Target, a DUF1499 domain-containing protein from Bacteria: MFNFTGERPSNLGVTDGKLAACPGTPNCVNSQSDNTQSKIEPLPAKSIAEIKQVVESMDRTTIIEETDNYLYAEFKSKLMGYVDDVEFYLDPGAGVVQVRSASRLGKSDLGVNRKRVEEIRSKLQ
Starting binder, a 65-residue minibinder: QNDDDEEDELIEEMLAEFERAIRHFEEMFEENGAAGDAPDPEALEFYLFLKRMYEFLKRIFEKRQ

This is the structural model for those sequences.
Amino acid sequence: MFNFTGERPSNLGVTDGKLAACPGTPNCVNSQSDNTQSKIEPLPAKSIAEIKQVVESMDRTTIIEETDNYLYAEFKSKLMGYVDDVEFYLDPGAGVVQVRSASRLGKSDLGVNRKRVEEIRSKLQ
Amino acid sequence: QNDDDEEDELIEEMLAEFERAIRHFEEMFEENGAAGDAPDPEALEFYLFLKRMYEFLKRIFEKRQ
Repeated sequence: MFNFTGERPSNLGVTDGKLAACPGTPNCVNSQSDNTQSKIEPLPAKSIAEIKQVVESMDRTTIIEETDNYLYAEFKSKLMGYVDDVEFYLDPGAGVVQVRSASRLGKSDLGVNRKRVEEIRSKLQ
Repeated sequence: QNDDDEEDELIEEMLAEFERAIRHFEEMFEENGAAGDAPDPEALEFYLFLKRMYEFLKRIFEKRQ
């Protein structure tokens, strides 16, 4: 039987005020990206606790790491078990929450990662 | 009314997941071909199953509209 979970990436987190770059495939969005394909608007400045509350209200989520300015969660799909990795960084210099949402497997996600970030944006407001 | 909307949302989620998986196998088959590797027969069978299920579910959804 096929396993769509993939492996948790080892390169996530915040380095020099930046979330990991997207690898150039359409299944990754990052608010700090210069690439128009992966670029997404950052989230409004909310506390990590507020973002965590929204994430925990959404289906099939697991919080992996939480600090005062960073949150990392896994989102698992219902049928096939795809895991997408979602990160939030409360950026003091920019006054926003930077966000990265990326699939582990494949190249195309049919807009799932972008749609997820927009759903989170809606729920924060 | 609300039950119909919930069922349609579930069907749309299922369609999206099947489509994502089908696309994933197509990408894998393209990479295998570029590397000179034959596709895994079990992967090909599952891919064809997914395509049949997707078309079936798509017809059900369209009839409900």

The site on the target is a mostly greasy patch built from three stretches of chain. Near the start of the protein, Met1, Phe2 and Phe4 sit in a loop. A strand and its neighboring loop supply Ser77, Lys78, Leu79, Met80, Gly81 and Tyr82. A second loop runs from Leu105 to Leu110, with Lys107 adding positive charge.

The starting binder met this patch mainly with helix 1. There, Glu17 hydrogen-bonded to the target's Ser77 and to the backbone of Lys78, Leu79 and Met80, while Glu27 did similar work at Lys107 and Ser108. Between them, Arg20 reached Tyr82, Asp84 and Ser103, and His24 reached Phe4, Tyr82 and Leu105. Phe25, with Ala43 and Phe46 from helix 2, covered Phe2. Structures and binding changes alike are computer predictions here; nothing was measured in a lab.

In the Glu17→Phe + Arg20→Gln + Ala21→Ile variant, the binder's hold on the target was predicted to be far weaker, and the starting design remained the running best. Glu17 had supplied the hydrogen bonds around Ser77, Arg20 a salt bridge with Asp84, and Ala21 contacts with Phe4 and Met80. The model found no dependable placement for the mutant, so its new contacts can't be read. Phe cannot replace the hydrogen bonds of Glu17's side chain, which may have contributed, but the three substitutions were not separated.

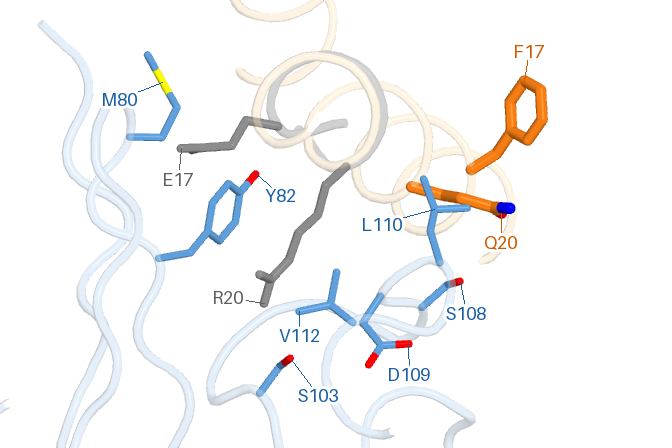
Glu17→Phe and Arg20→Gln near the target's Met80, Tyr82, Ser103 and Leu110, with old side chains in gray, new ones in orange and target residues in blue. The close-ups each come from a single predicted structure, whose polar contacts are dashed; the text follows the consensus of the predictions, so the two can differ.

For the Glu17→Leu + Phe18→Tyr + Glu27→Ile variant, the interface with the target was predicted to bind far worse, so the running best did not change. Phe18 had rested against Leu79 and Met80, while the two glutamates had made hydrogen bonds at either end of the site. Again no reliable docked arrangement emerged. Leu and Ile are both uncharged and unable to hydrogen-bond through their side chains, a plausible part of the loss.

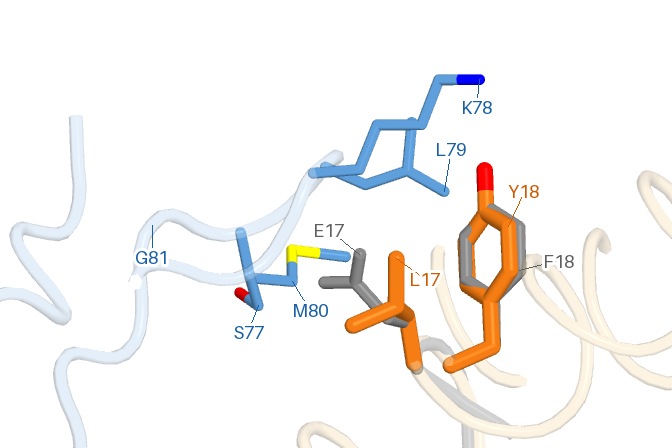
Glu17→Leu and Phe18→Tyr laid onto the earlier design's pose, near the target's Ser77, Lys78, Leu79 and Met80.

Mutant Glu19→Met + Arg20→Leu came next; target binding was predicted to be about the same, and the starting design was kept. Met19 still touched Leu110, as Glu19 had. Leu20 gave up Arg20's contacts with Tyr82, Asp84 and Ser103 and lay against Asp109 and Leu110 instead. Phe46 gained Phe4, while His24 lost its hydrogen bond to Tyr82. New greasy contact may have roughly paid for the lost polar ones.

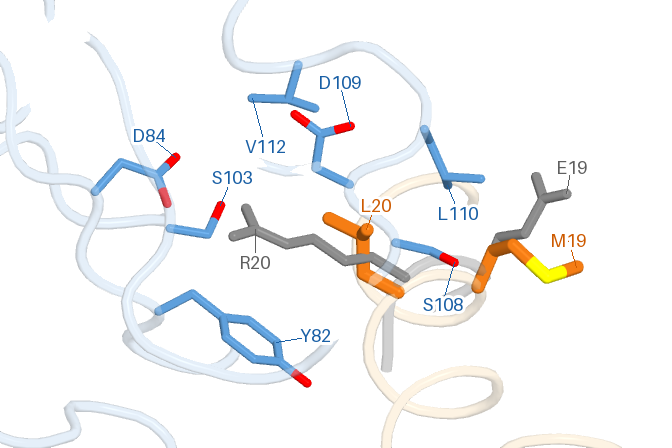
Arg20→Leu and Glu19→Met near the target's Tyr82, Asp84, Ser103, Asp109 and Leu110.

In the Arg20→Ile + Arg23→Phe + Glu27→Lys variant, the binder's hold on the target was predicted to be far weaker, leaving the running best in place. Arg23 had only grazed Ser108, but Glu27 had bonded to the Lys107–Ser108 stretch. The mutant had no trustworthy pose. Lys27 would put a positive charge where the target already has Lys107, so repulsion is a reasonable suspect, though not an isolated one.

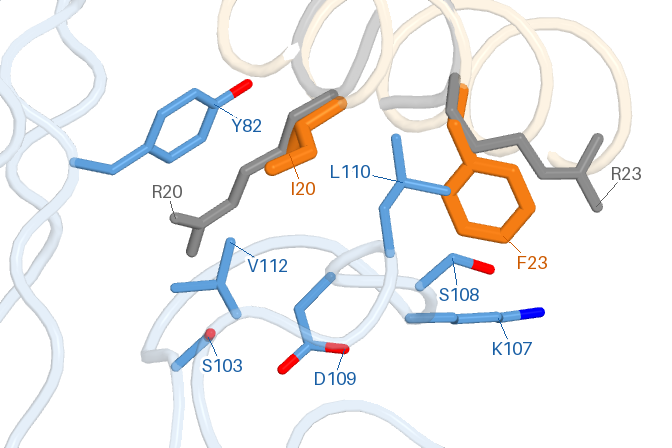
Arg20→Ile and Arg23→Phe laid onto the earlier design's pose, near the target's Tyr82, Lys107, Ser108 and Leu110.

For the Ala16→Thr + Arg20→Ile variant, the interface with the target was predicted to bind better, and this mutant became the running best. Thr16 settled against Leu110, which Ala16 had only grazed. Ile20 lost Arg20's salt bridge with Asp84 and hydrogen bond to Ser103, but kept Tyr82 and added Asp109 and Leu110. Arg23 also gained Leu110, Ala21 gained Tyr82, and Phe46 gained Phe4. Greasy Ile probably suits Leu110 better than a charged side chain does, though Thr16 shares any credit.

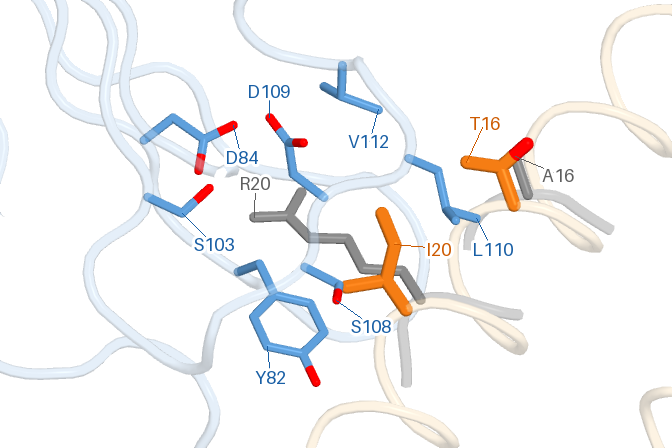
Arg20→Ile and Ala16→Thr near the target's Tyr82, Asp84, Ser103, Asp109 and Leu110.

Mutant Glu13→Gln + Glu19→Ile + Ile20→Tyr followed; target binding was predicted to diminish sharply, so the Thr16/Ile20 design stayed the running best. Glu13 had formed a salt bridge with the target's Arg60, which neutral Gln cannot do. Glu19 had touched Leu110, and Ile20 had covered Tyr82, Asp109 and Leu110. With no dependable pose, the fate of those contacts is unknown; the bulk of Tyr20 may also have been a problem.

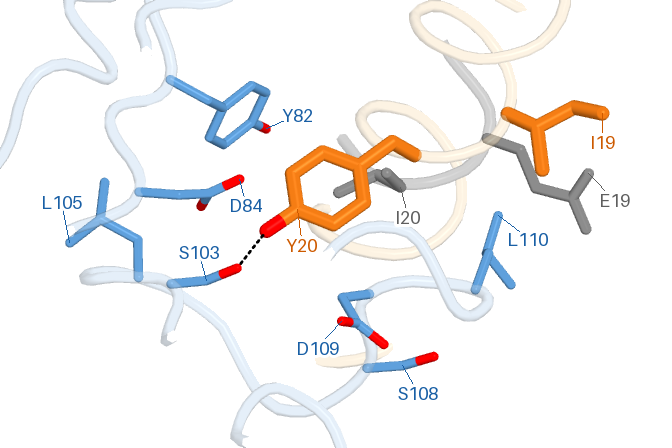
Ile20→Tyr and Glu19→Ile near the target's Tyr82, Asp84, Leu105, Asp109 and Leu110.

In the Glu17→Leu + Glu19→Arg + His24→Phe variant, the binder's hold on the target was predicted to be far weaker, and the running best stood. Glu17 still held Ser77 and the neighboring backbone in the parent design, and His24 hydrogen-bonded to Tyr82 while touching Leu105 and Gly106. The mutant could not be placed with confidence. Neither Leu17 nor Phe24 can supply the side-chain hydrogen bonds it replaced, which may explain some of the drop.

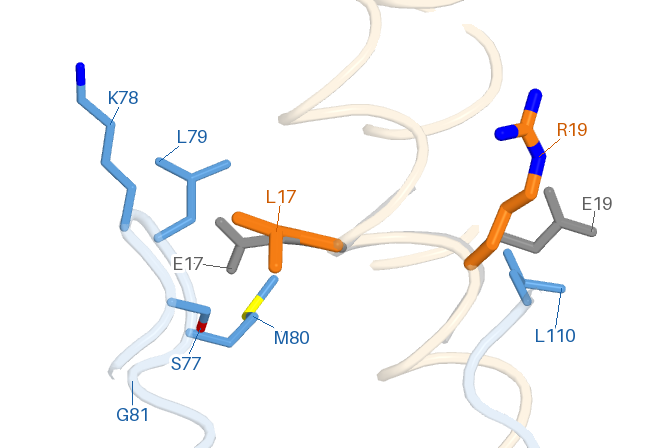
Glu17→Leu and Glu19→Arg laid onto the earlier design's pose, near the target's Ser77, Lys78, Leu79, Met80 and Leu110.

For the Ala21→Arg + Arg23→Ile + Phe25→Met variant, the interface with the target was predicted to bind far worse, and the running best was retained. Ala21 had sat against Tyr82, Arg23 against Leu110, and Phe25 against Phe2 and Phe4. No believable arrangement was found. Arg is much larger than Ala and charged, so crowding at position 21 is one possible cause; losing Phe25's aromatic ring is another.

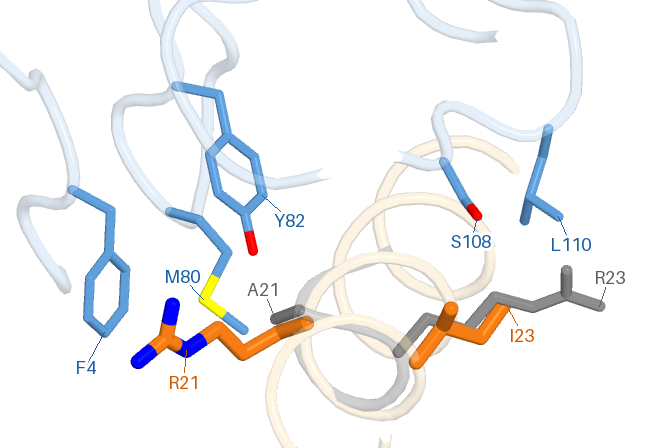
Ala21→Arg and Arg23→Ile near the target's Phe4, Met80, Tyr82, Ser108 and Leu110.

Mutant Glu17→Phe + Glu42→Lys + Phe46→Trp was next; target binding was predicted to diminish sharply, with no change to the running best. Glu42, on helix 2, had merely brushed Phe2, whereas Phe46 had covered both Phe2 and Phe4. The pose was again unreliable. The loss of Glu17's hydrogen-bonding side chain is a likely contributor, but the larger Trp46 could matter too.

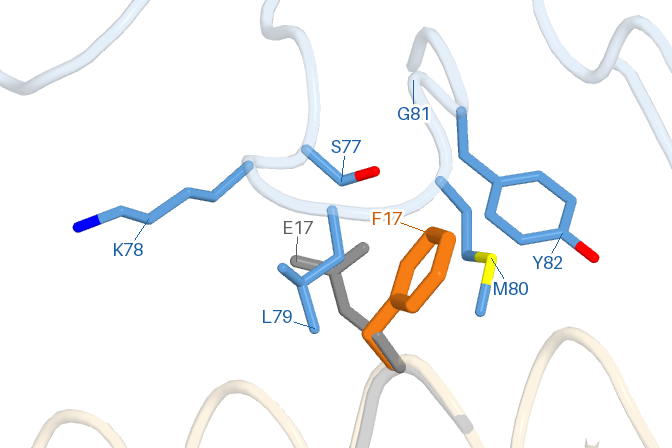
Glu17→Phe laid onto the earlier design's pose, near the target's Ser77, Lys78, Leu79, Met80 and Tyr82.

In the Leu10→Tyr + His24→Thr + Glu27→Ile variant, the binder's hold on the target was predicted to be far weaker, so the running best was unchanged. This time the contacts could be compared. Tyr10 touched Lys78 just as Leu10 had. Thr24 lost the hydrogen bond to Tyr82 and the contact with Leu105, and only grazed Gly106. Ile27 still lay against Lys107 but lost Glu27's hydrogen bonds. Fewer polar links and a smaller side chain at position 24 fit the decline, without showing which mattered more.

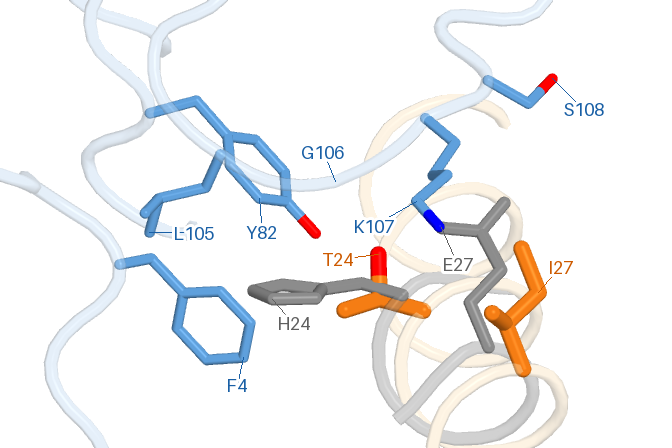
His24→Thr and Glu27→Ile near the target's Phe4, Tyr82, Leu105, Lys107 and Ser108.

For the Glu17→Lys + Glu19→Ala + Phe25→Asn variant, the interface with the target was predicted to bind far worse, and the running best held its place. Phe25 had covered Phe2 and Phe4, and Glu17 had anchored the Ser77–Met80 stretch. No dependable pose was available. Lys17 reverses the charge, and Asn25 puts a small polar group against two aromatic residues; either could have hurt.

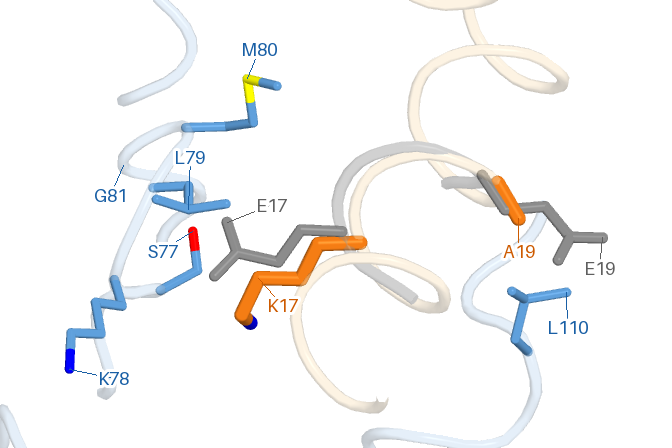
Glu17→Lys and Glu19→Ala laid onto the earlier design's pose, near the target's Ser77, Lys78, Leu79, Met80 and Leu110.

Mutant Phe18→Leu + Arg23→Leu + His24→Leu came after that; target binding was predicted to be enhanced, and it became the running best. Leu24 gave up His24's hydrogen bond to Tyr82 but touched Phe4, Tyr82, Leu105 and Gly106. Leu18 kept Leu79 and lost Met80, and Leu23 only skimmed Ser108 and Leu110. Glu17 gained contact with Tyr82, including a hydrogen bond from its backbone, while Glu31 lost its salt bridge with Lys107. Leu24's wider greasy contact is the clearest visible gain, but the three substitutions arrived together.

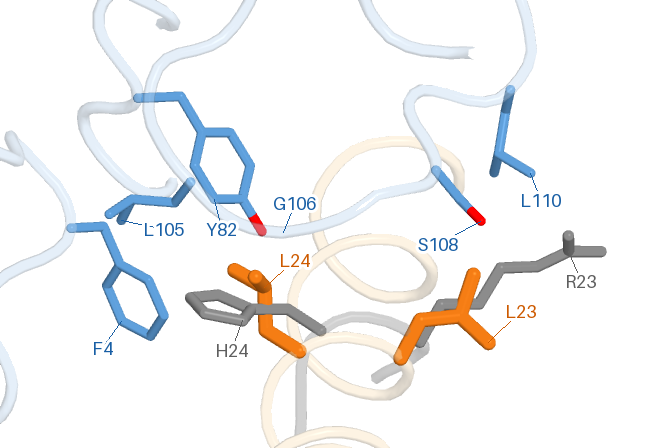
His24→Leu and Arg23→Leu near the target's Phe4, Tyr82, Leu105, Gly106 and Leu110.

In the Glu17→Asp + Leu23→Ser + Glu42→Phe variant, the binder's hold on the target was predicted to be far weaker, and the Leu18/Leu23/Leu24 design stayed the running best. Asp17 kept the hydrogen bonds to Ser77 and to the backbone of Lys78, Leu79 and Met80, but lost all contact with Tyr82. Ser23 touched nothing steadily, while Phe42 gained Phe2. Asp carries the same charge as Glu on a shorter side chain, so reach may matter at position 17. Even so, the contacts alone don't account for so large a drop.

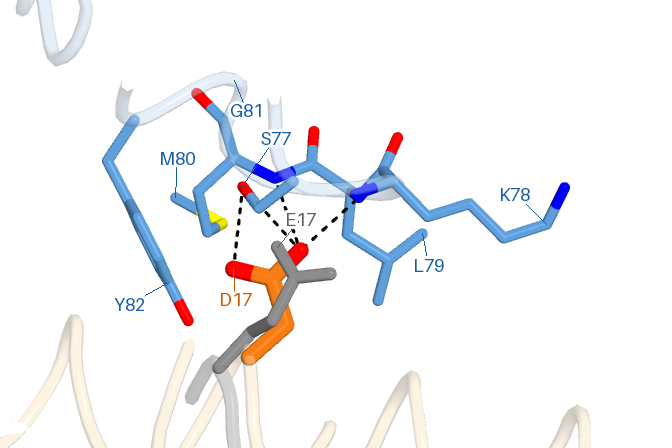
Glu17→Asp near the target's Ser77, Lys78, Leu79, Met80 and Tyr82.

For the Gln1→Ser + Glu62→Ala variant, the interface with the target was predicted to bind about as before, and the running best was kept. Residue 1 lies in a loop at the binder's start and residue 62 near the end of helix 2. Neither had a steady target contact before or after, which fits the flat result.

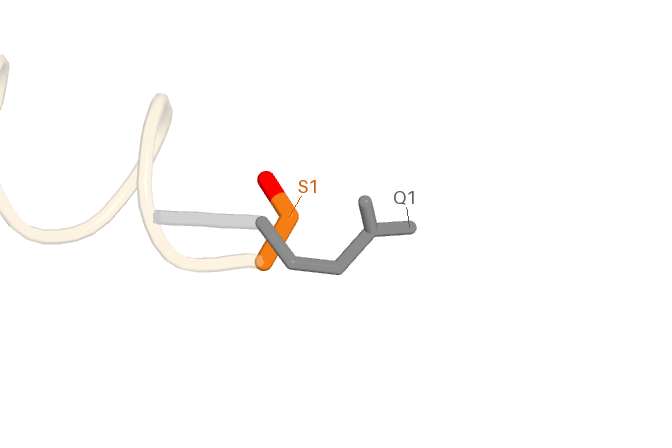
Gln1→Ser at the start of the binder, with no target residue close enough to be drawn.

Mutant Asp3→Glu + Glu7→Ile + Asp8→Asn was then tried; target binding was predicted to be essentially preserved, and the running best carried on. All three positions sit early in helix 1, away from the target, and none made steady contact in either version. Even the shift from charged Glu7 to greasy Ile had little predicted effect.

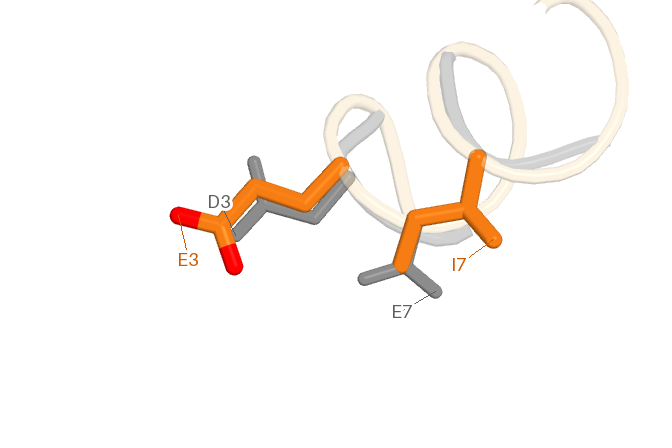
Asp3→Glu and Glu7→Ile early in helix 1, with no target residue close enough to be drawn.

In the Gln1→Ser + Glu19→Gly + Ala21→Gly variant, the binder's hold on the target was predicted to be stronger, and this mutant became the running best. Ser1 again touched nothing. Gly19 only brushed Leu110, where Glu19 had made fuller contact, and Gly21 lost Ala21's contact with Phe4 but kept its backbone hydrogen bond to Tyr82. Elsewhere, Leu23 now rested on Leu110 and Leu50 on Met80, while Leu10 let go of Lys78. The smaller residues may have let neighbors sit closer, but the contacts don't settle it.

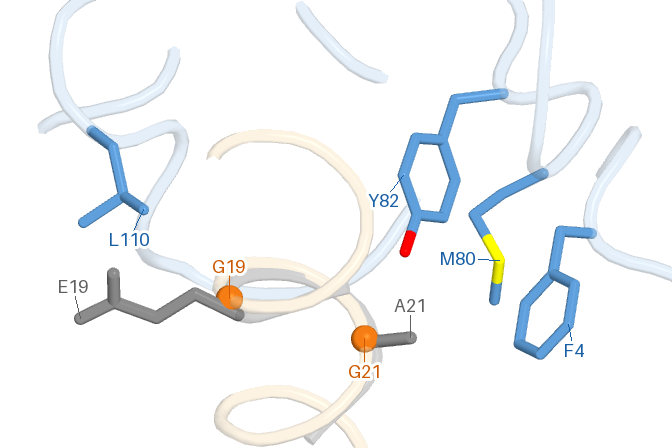
Ala21→Gly and Glu19→Gly near the target's Phe4, Met80, Tyr82 and Leu110.

That last mutant finished as the best design, with predicted binding far better than the starting binder's: SNDDDEEDELIEEMLTELGIGILLFEEMFEENGAAGDAPDPEALEFYLFLKRMYEFLKRIFEKRQ

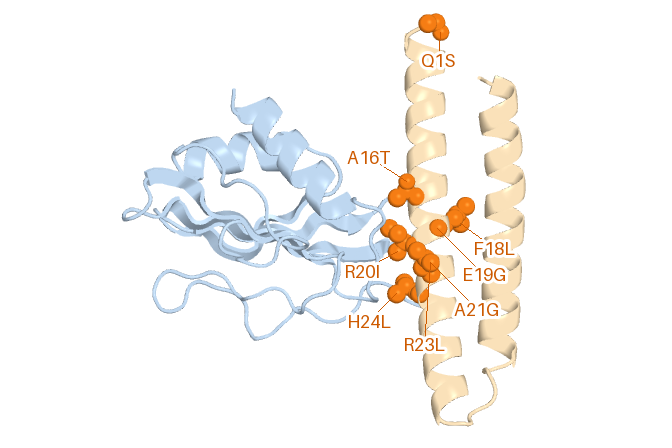
The whole final complex, with the target in pale blue, the binder in pale orange and side chains that differ from the start as orange spheres.

What does this target want from a binder? The predictions favor a first helix that is greasy along most of its contact face, with acidic side chains at two points. Glu17 is the first: Phe, Leu, Lys and Asp all appeared there in far weaker mutants, though always with other substitutions. Glu27 is the second, beside Lys107; Ile and Lys there met the same fate, with the same caveat.

Between them, the predictions favor medium-sized greasy residues facing Tyr82, Leu105 and Leu110. Ile20 did well alongside Thr16, and Leu23 and Leu24 did well together. Greasiness alone was no guarantee, since Tyr20, Ile23, Phe23 and Phe24 all featured in poor combinations. Position 21 seems best kept small: Ala and Gly both served, while Ile and Arg appeared only in failures. Gly19 belongs to the best design, but its own share is unknown.

Near Phe2 and Phe4, aromatic Phe25 and Phe46 are worth keeping, as the mutants that replaced them all fared badly. The outlying positions 1, 3, 7, 8 and 62 look free to vary. The main things to avoid are losing Glu17 or Glu27, placing positive charge near Lys107, and putting bulk at position 21.